User: How does a nanobody grip a surface where small nonpolar patches lie among acidic and basic side chains? The target is a rhodanese-like domain-containing protein from Pontivivens ytuae.

Target: MVAEANTVVEHIPAADALGLVEHPDVQFIDLRDVREVHREGHIPGDYHCPRGMLEFWLDPTSEYAKSVFQQDKKYVFYCAAGMRSALAARTAQEMGLRNVAHIEDGFAGWRAAGGPVKERLRIL

Starting nanobody, our initial template: QVQLQESGGGSVQAGGSLKLSCAASGRTISDFTLGWFRQAPGQDREFVATIHSRGITHYADSVKGRFTISRDNAKNTGYLQMNSLKPEDTAVYYCAAFELYRDSSRRVRTYWGQGTQVTVSS

Computed backbone of the complex, before any changes:
């Protein structure tokens, strides 16, 4: 599944994705569970879209549609290791989201490259 | 189509300073994100700093407060000011430029320099 998804979805190494952090024409999408985000932090400027909500937040006819997915941007999906994001990026592309890519080695590759990480603040 | 040439590397004592330059040729890179990475022997290449075309910067935790990335778009050149250098900063430093294509594909391409050696002796 993942190998097949990567034949039709742009997949980029974390090192290349570092050039896109907080780029005004790019939106990183964090697919991880909220507990992973709290425990490990996240990419600065990303938008958190848990994998279970993706199709509903993408679909412009859904009552759950999110405006973040309705912008003229490159969407760079990521998860922990790049497996779920490959499948999610393919699904998003099939649903009509344009300019979709994912980080092929996930947040693990991002950390290994030394990329910037932002903590998710708890409600104070 | 973009060539990156690093300069300014060398040897310095701990606590010293160096300023690296990254001159681009072939195309204007003012719309690209510029970055510096480094690689010590036996280690993977690691992120040091990026500067976005609008001036937003990011730094690795290990260099924050000591290194400053900057750019001069008129000279098509990026810079890394390295202060308070430590022996663990010893590495080959690579300049990178990140192009986000303006066409409908929005693909990303990374251009790399050949590297410049920085050696910090204790």
């Amino acid at each position: 599944m993942v190998a097949e998804a990567n034949t039709v979805v742009e997949h980029i190494p974390a090192a290349d994705a570092l050039g896109l952090v907080e780029h005004p024409d790019v939106q990183f999408i964090d697919l991880r569970d909220v507990r992973e985000v709290h425990r490990e932090g996240h990419i600065p400027g990303d938008y958190h879209c848990p994998r279970g909500m993706l199709e509903f937040w993408l679909d412009p006819t859904s009552e759950y549609a999110k405006s973040v997915f309705q912008q003229d941007k490159k969407y760079v999906f990521y998860c922990a290791a790049g497996m779920r994001s490959a499948l999610a990026a393919r699904t998003a592309q099939e649903m009509g989201l344009r300019n979709v890519a994912h980080i092929e080695d996930g947040f693990a590759g991002w950390r290994a490259a030394g990329g910037p990480v932002k903590e998710r603040l708890r409600i104070l | 189509q973009v060539q990156l040439q690093e300069s300014g590397g060398g040897s310095v004592q701990a606590g010293g300073s160096l300023k690296l330059s990254c001159a681009a040729s072939g195309r204007t890179i003012s719309d690209f994100t510029l970055g510096w990475f480094r690689q010590a022997p036996g280690q993977d290449r690691e992120f040091v700093a990026t500067i976005h075309s609008r001036g937003i910067t990011h730094y690795a935790d290990s260099v924050k407060g000591r290194f400053t990335i900057s750019r001069d778009n008129a000279k098509n050149t990026g810079y890394l000011q390295m202060n308070s250098l430590k022996p663990e900063d010893t590495a080959v430093y690579y300049c990178a430029a990140f192009e986000l294509y303006r066409d409908s594909s929005r693909r990303v391409r990374t251009y790399w320099g050949q590297g410049t050696q920085v050696t910090v002796s204790s």

Reply: It has to cover those patches while leaving nearby charges with partners or water. All structures and outcomes here come from a prediction model, and real binding may differ. Numbering runs sequentially along each chain, without an antibody scheme.

User: In the binder's CDR3, R107 grazes target E10 and K74, and T110 hydrogen-bonds to target D16. Do R107->S and T110->H hurt binding?

Reply: Yes, the predicted loss is large. No reliable pose emerges, so contacts cannot show which change is responsible.

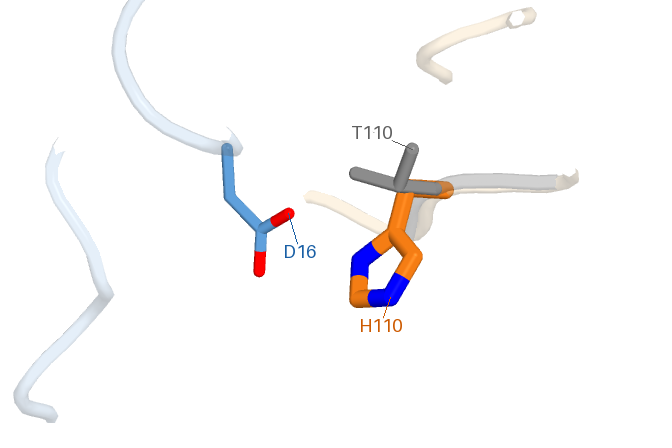
T110->H is laid onto the template's pose near D16, with the old side chain gray, the new one orange and target residues blue. Here and below, any dashes link polar atoms that lie close in one sampled model; the text goes by what most predictions agree on, which may be fewer bonds.

User: Binder L100 rests against target K74. Binder R106 salt-bridges target D72, contacts K74 and N99, and makes a backbone hydrogen bond to K74. Rate L100->M with R106->S: helps, hurts or neutral?

Reply: Hurts badly, by prediction. M100 adds target D25 and V26, but S106 only brushes K74 and N99. Losing arginine's bonds may contribute, though neither change is isolated.

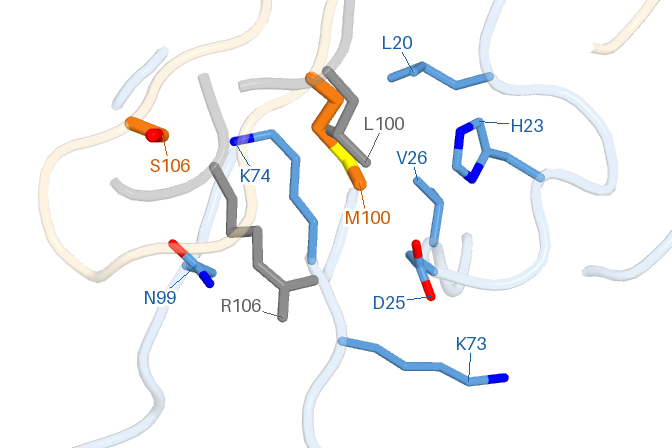
R106->S and L100->M are shown with target D25, V26, K74 and N99.

User: Binder I56 in CDR2 grazes target E22, R107 grazes E10 and K74, and V108 sits against I12 and L20. Will the I56->P, R107->P, V108->I mutant bind worse?

Reply: Yes, far worse in the model. I108 adds target K74, but the pose shifts, breaking backbone hydrogen bonds to target G19 and A113. The prolines may distort the loops.

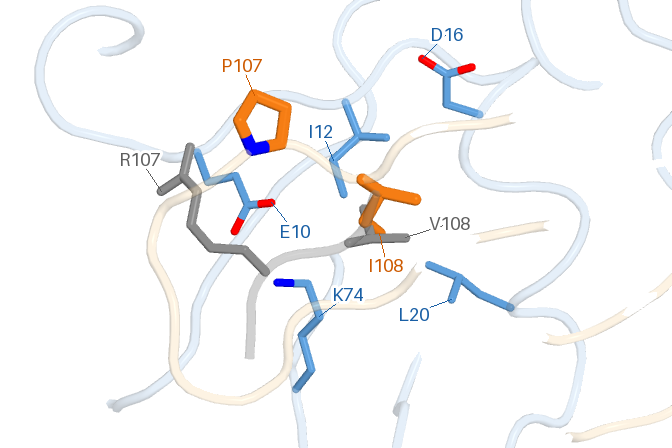
V108->I and R107->P are shown with target E10, I12, L20 and K74.

User: Binder H52 in CDR2 lies against target H23 and P24, R106 pairs with D72, and V108 covers I12 and L20. How does H52->N, R106->G, V108->L rank against the template?

Reply: Above it in predicted binding, so this becomes the template. N52 hydrogen-bonds to target E22's backbone, and L108 extends to D16. G106 retains only the backbone bond to K74. Gains at 52 or 108 may outweigh the missing salt bridge.

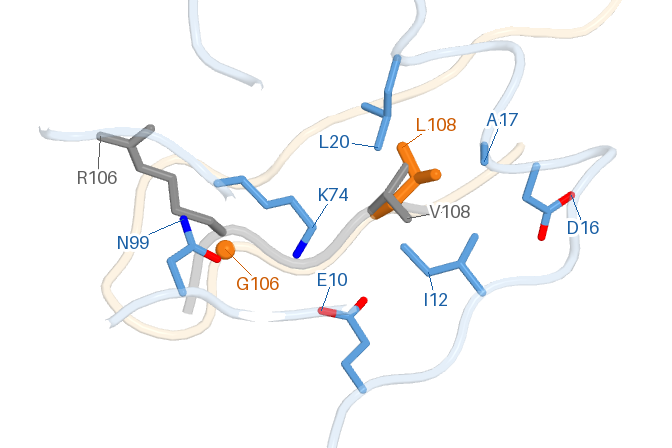
V108->L and R106->G are shown with target I12, D16, L20 and K74.

User: Binder R54 touches target P24, and G106 has that backbone bond. Do R54->T and G106->R hurt?

Reply: No, they are predicted to help, and both enter the template. T54 still touches P24, while R106 recovers target D72, K74 and N99. The restored salt bridge is a plausible reason, though T54 may contribute.

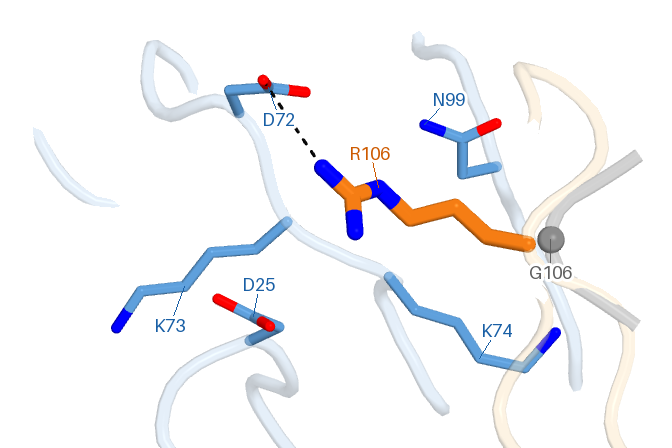
G106->R is shown with target D72, K74 and N99.

User: Binder H58 hydrogen-bonds to target E22 and contacts V21, P44 and P116. Binder F98 lies over target D16 and G19. How do you rate H58->V with F98->Y?

Reply: Very harmful, the model suggests, with no dependable pose. Valine cannot make histidine's side-chain hydrogen bond, and tyrosine's hydroxyl may not fit; either could matter.

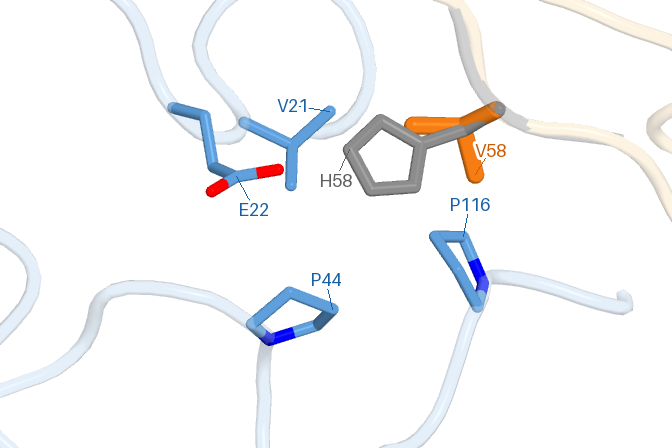
H58->V is laid onto the template's pose near target V21, E22, P44 and P116.

User: Take F98->H alone, at that D16 and G19 contact. Will it bind worse?

Reply: Yes, weaker binding is expected. H98 touches the same residues, so contacts don't explain the drop. Glycine leaves the target's helix exposed, and a nonpolar ring may cover it better than a polar one.

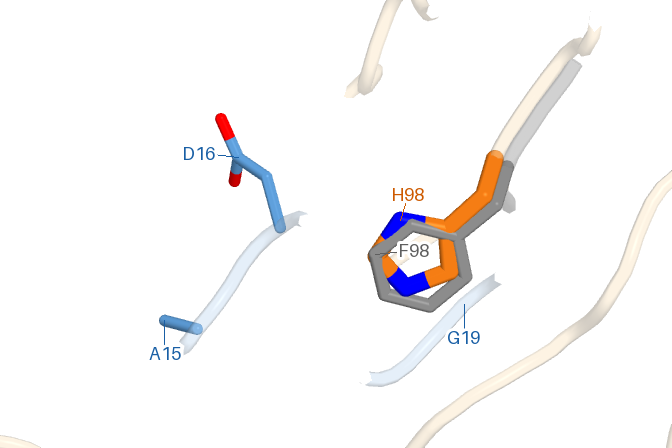
F98->H is shown with target A15, D16 and G19.

User: Binder T33 in CDR1 hydrogen-bonds to target G19's backbone, N52 to E22's backbone, and R106 pairs with D72. Where does T33->V, N52->D, R106->N rank?

Reply: Far below the template, as modelled. V33 still touches G19 without the bond, D52 merely skims target P24, and N106 keeps only the backbone bond to K74. The polar losses probably add up, and D52 may be repelled by E22.

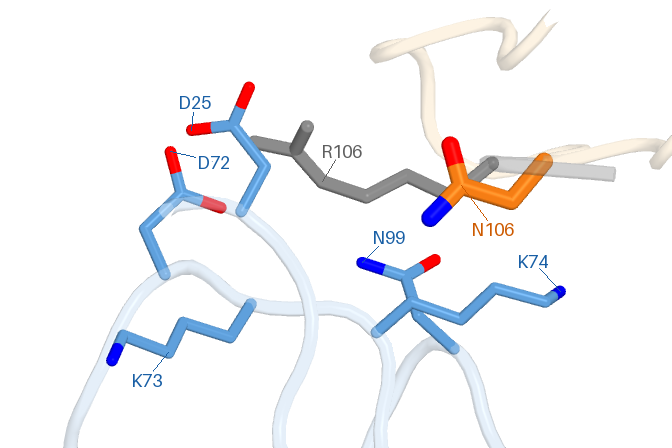
R106->N is shown with target D72, K74 and N99.

User: Does H58->M hurt, where histidine meets target V21, E22, P44 and P116?

Reply: Yes, predicted binding falls. M58 keeps V21 and P116 but loses P44 and the E22 hydrogen bond. This position seems to need a polar partner for the carboxylate as well as bulk.

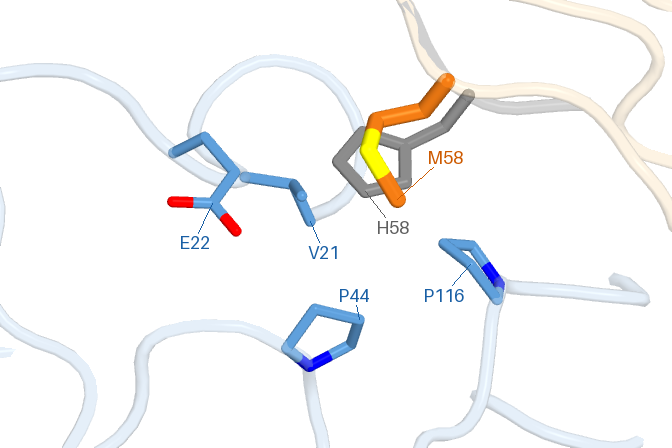
H58->M is shown with target V21, E22, P44 and P116.

User: Rate F98->L, replacing the ring over target D16 and G19.

Reply: It hurts severely in the prediction, leaving no trustworthy pose. Hydrophobicity alone seems insufficient; a flat face probably suits this helix better than a branched chain.

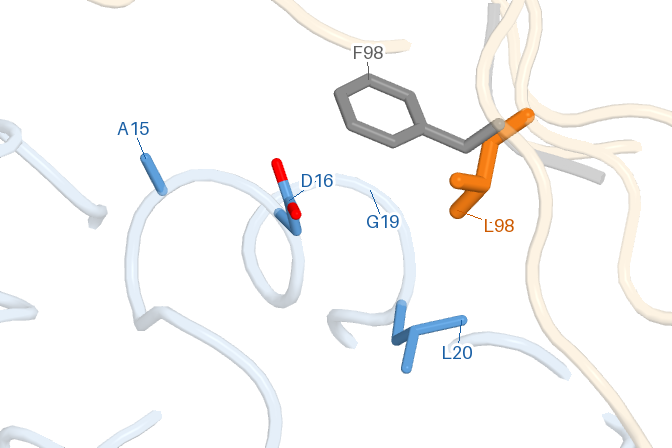
F98->L is shown with target A15, D16, G19 and L20.

User: Binder F98 covers target D16 and G19, R106 pairs with D72, and L108 contacts I12, D16 and L20, with a backbone bond to E10. Will F98->I, R106->D, L108->V bind worse?

Reply: Yes, much worse by computation. I98 and V108 both lose D16, and V108 drops the E10 bond while reaching K74. D106 hydrogen-bonds to target N99 but cannot pair with acidic D72. Any of these losses could contribute.

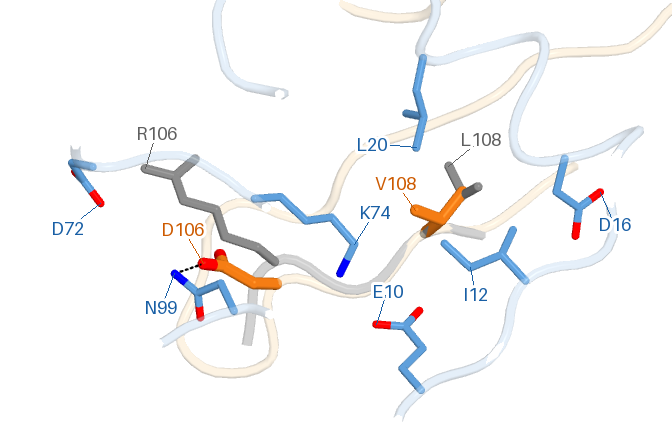
L108->V and R106->D are shown with target E10, I12, D16, D72 and N99.

User: Binder T33 bonds to target G19, S104 brushes N99, and L108 spans E10, I12, D16 and L20. Where does T33->I, S104->M, L108->F rank?

Reply: Its predicted binding is far below the template's. I33 adds target L20 and H23 but loses the G19 bond. M104 gains a backbone bond to N99, while F108 gives up E10 and I12. The extra bulk may fit poorly.

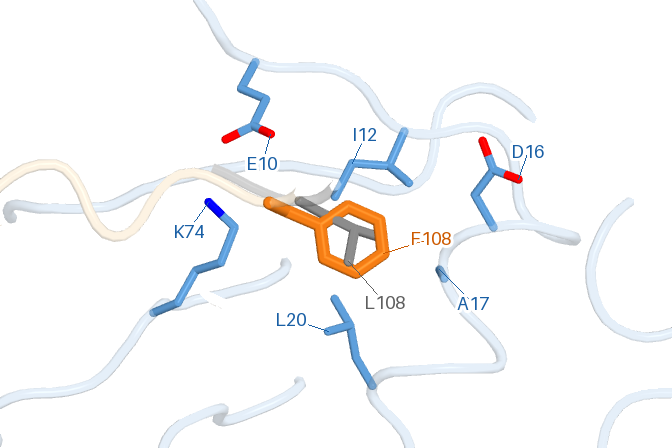
L108->F is shown with target E10, I12, D16 and L20.

User: Binder L100 touches target K74, and R106 pairs with D72. Do L100->W and R106->E hurt?

Reply: Yes, a large loss is expected. W100 spreads across target L20, H23, D25, V26 and K74, but E106 scarcely reaches K74. Charge reversal near D72 may outweigh the broader contact, or tryptophan may crowd the site.

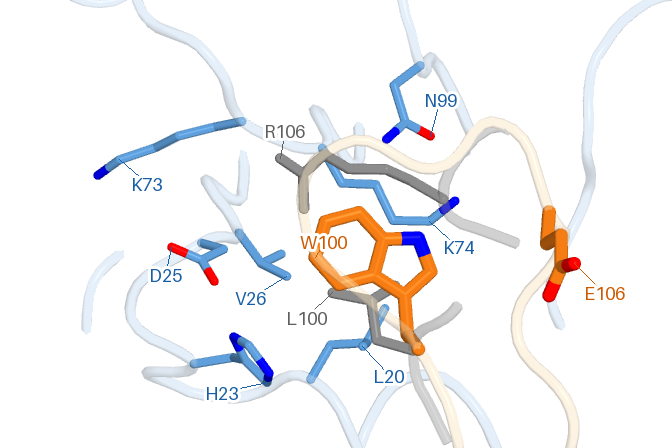
L100->W and R106->E are shown with target L20, H23, D25, V26 and K74.

User: Binder R107 rests on target E10, L108 spans E10, I12, D16 and L20, and T110 grazes D16. Rate R107->E, L108->Y, T110->S.

Reply: Hurts, according to the model. E107 makes no lasting contact, perhaps repelled by E10. Y108 reaches target G19 and bonds to D16's backbone but loses the E10 bond. S110 still grazes D16.

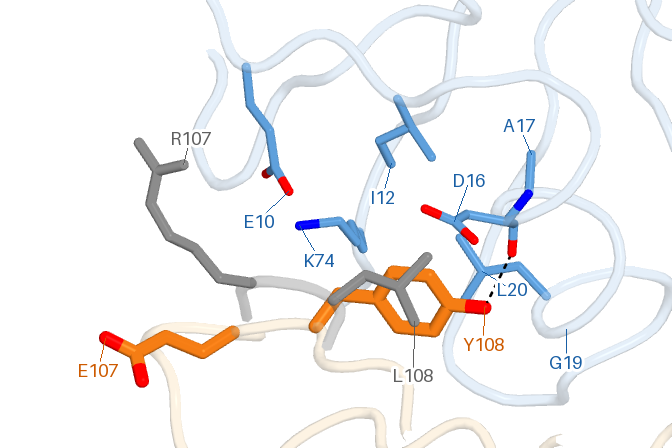
L108->Y and R107->E are shown with target E10, I12, D16, G19 and L20.

User: Binder N52 hydrogen-bonds to target E22's backbone. Will the N52->L mutant bind worse?

Reply: No, it is predicted to bind better and becomes the template. L52 trades that bond for contact with target H23. Elsewhere, binder F37 gains target A15, and T110 bonds to D16. Covering H23 with a nonpolar group may be worth more than an exposed hydrogen bond.

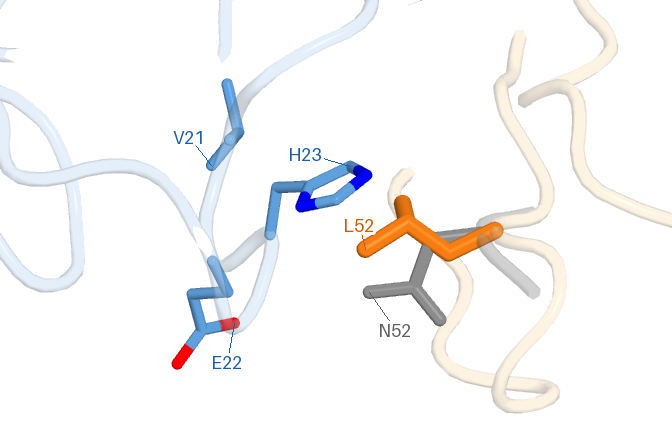
N52->L is shown with target V21, E22 and H23.

User: Which design comes out best overall?

Reply: That mutant, which carries H52->L, R54->T and V108->L relative to the start. Its predicted binding is far better, with a confidently modelled interface.

Final sequence: QVQLQESGGGSVQAGGSLKLSCAASGRTISDFTLGWFRQAPGQDREFVATILSTGITHYADSVKGRFTISRDNAKNTGYLQMNSLKPEDTAVYYCAAFELYRDSSRRLRTYWGQGTQVTVSS

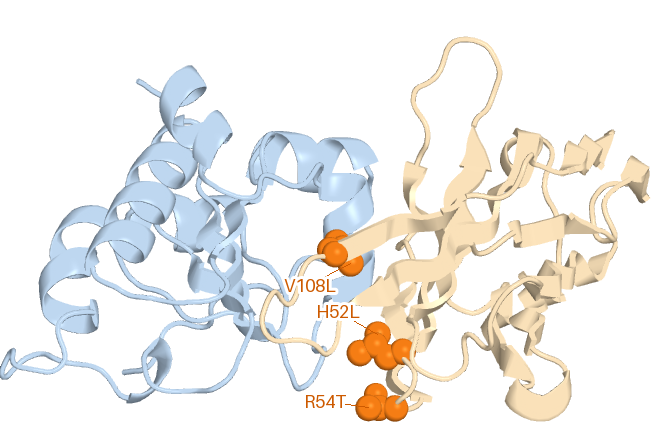
The final complex shows the target in pale blue, the binder in pale orange and side chains differing from the start as orange spheres.

User: What does this target want from a binder?

Reply: The predictions favor a nonpolar ring at binder 98 over target D16 and G19, histidine at 58 for E22, and leucine at 52 against H23. Single changes support those choices. Combined changes suggest arginine at 106 for target D72, leucine at 108 over I12 and L20, and threonine at 33 for G19's backbone. Framework F37 and F47 cover target L18, with F47 also reaching P116, though neither is varied.

The predictions argue against replacing F98 or removing H58's hydrogen bond. More tentatively, they disfavor prolines at 56 and 107, acidic residues at 52, 106 and 107, and aromatic bulk at 100 or 108.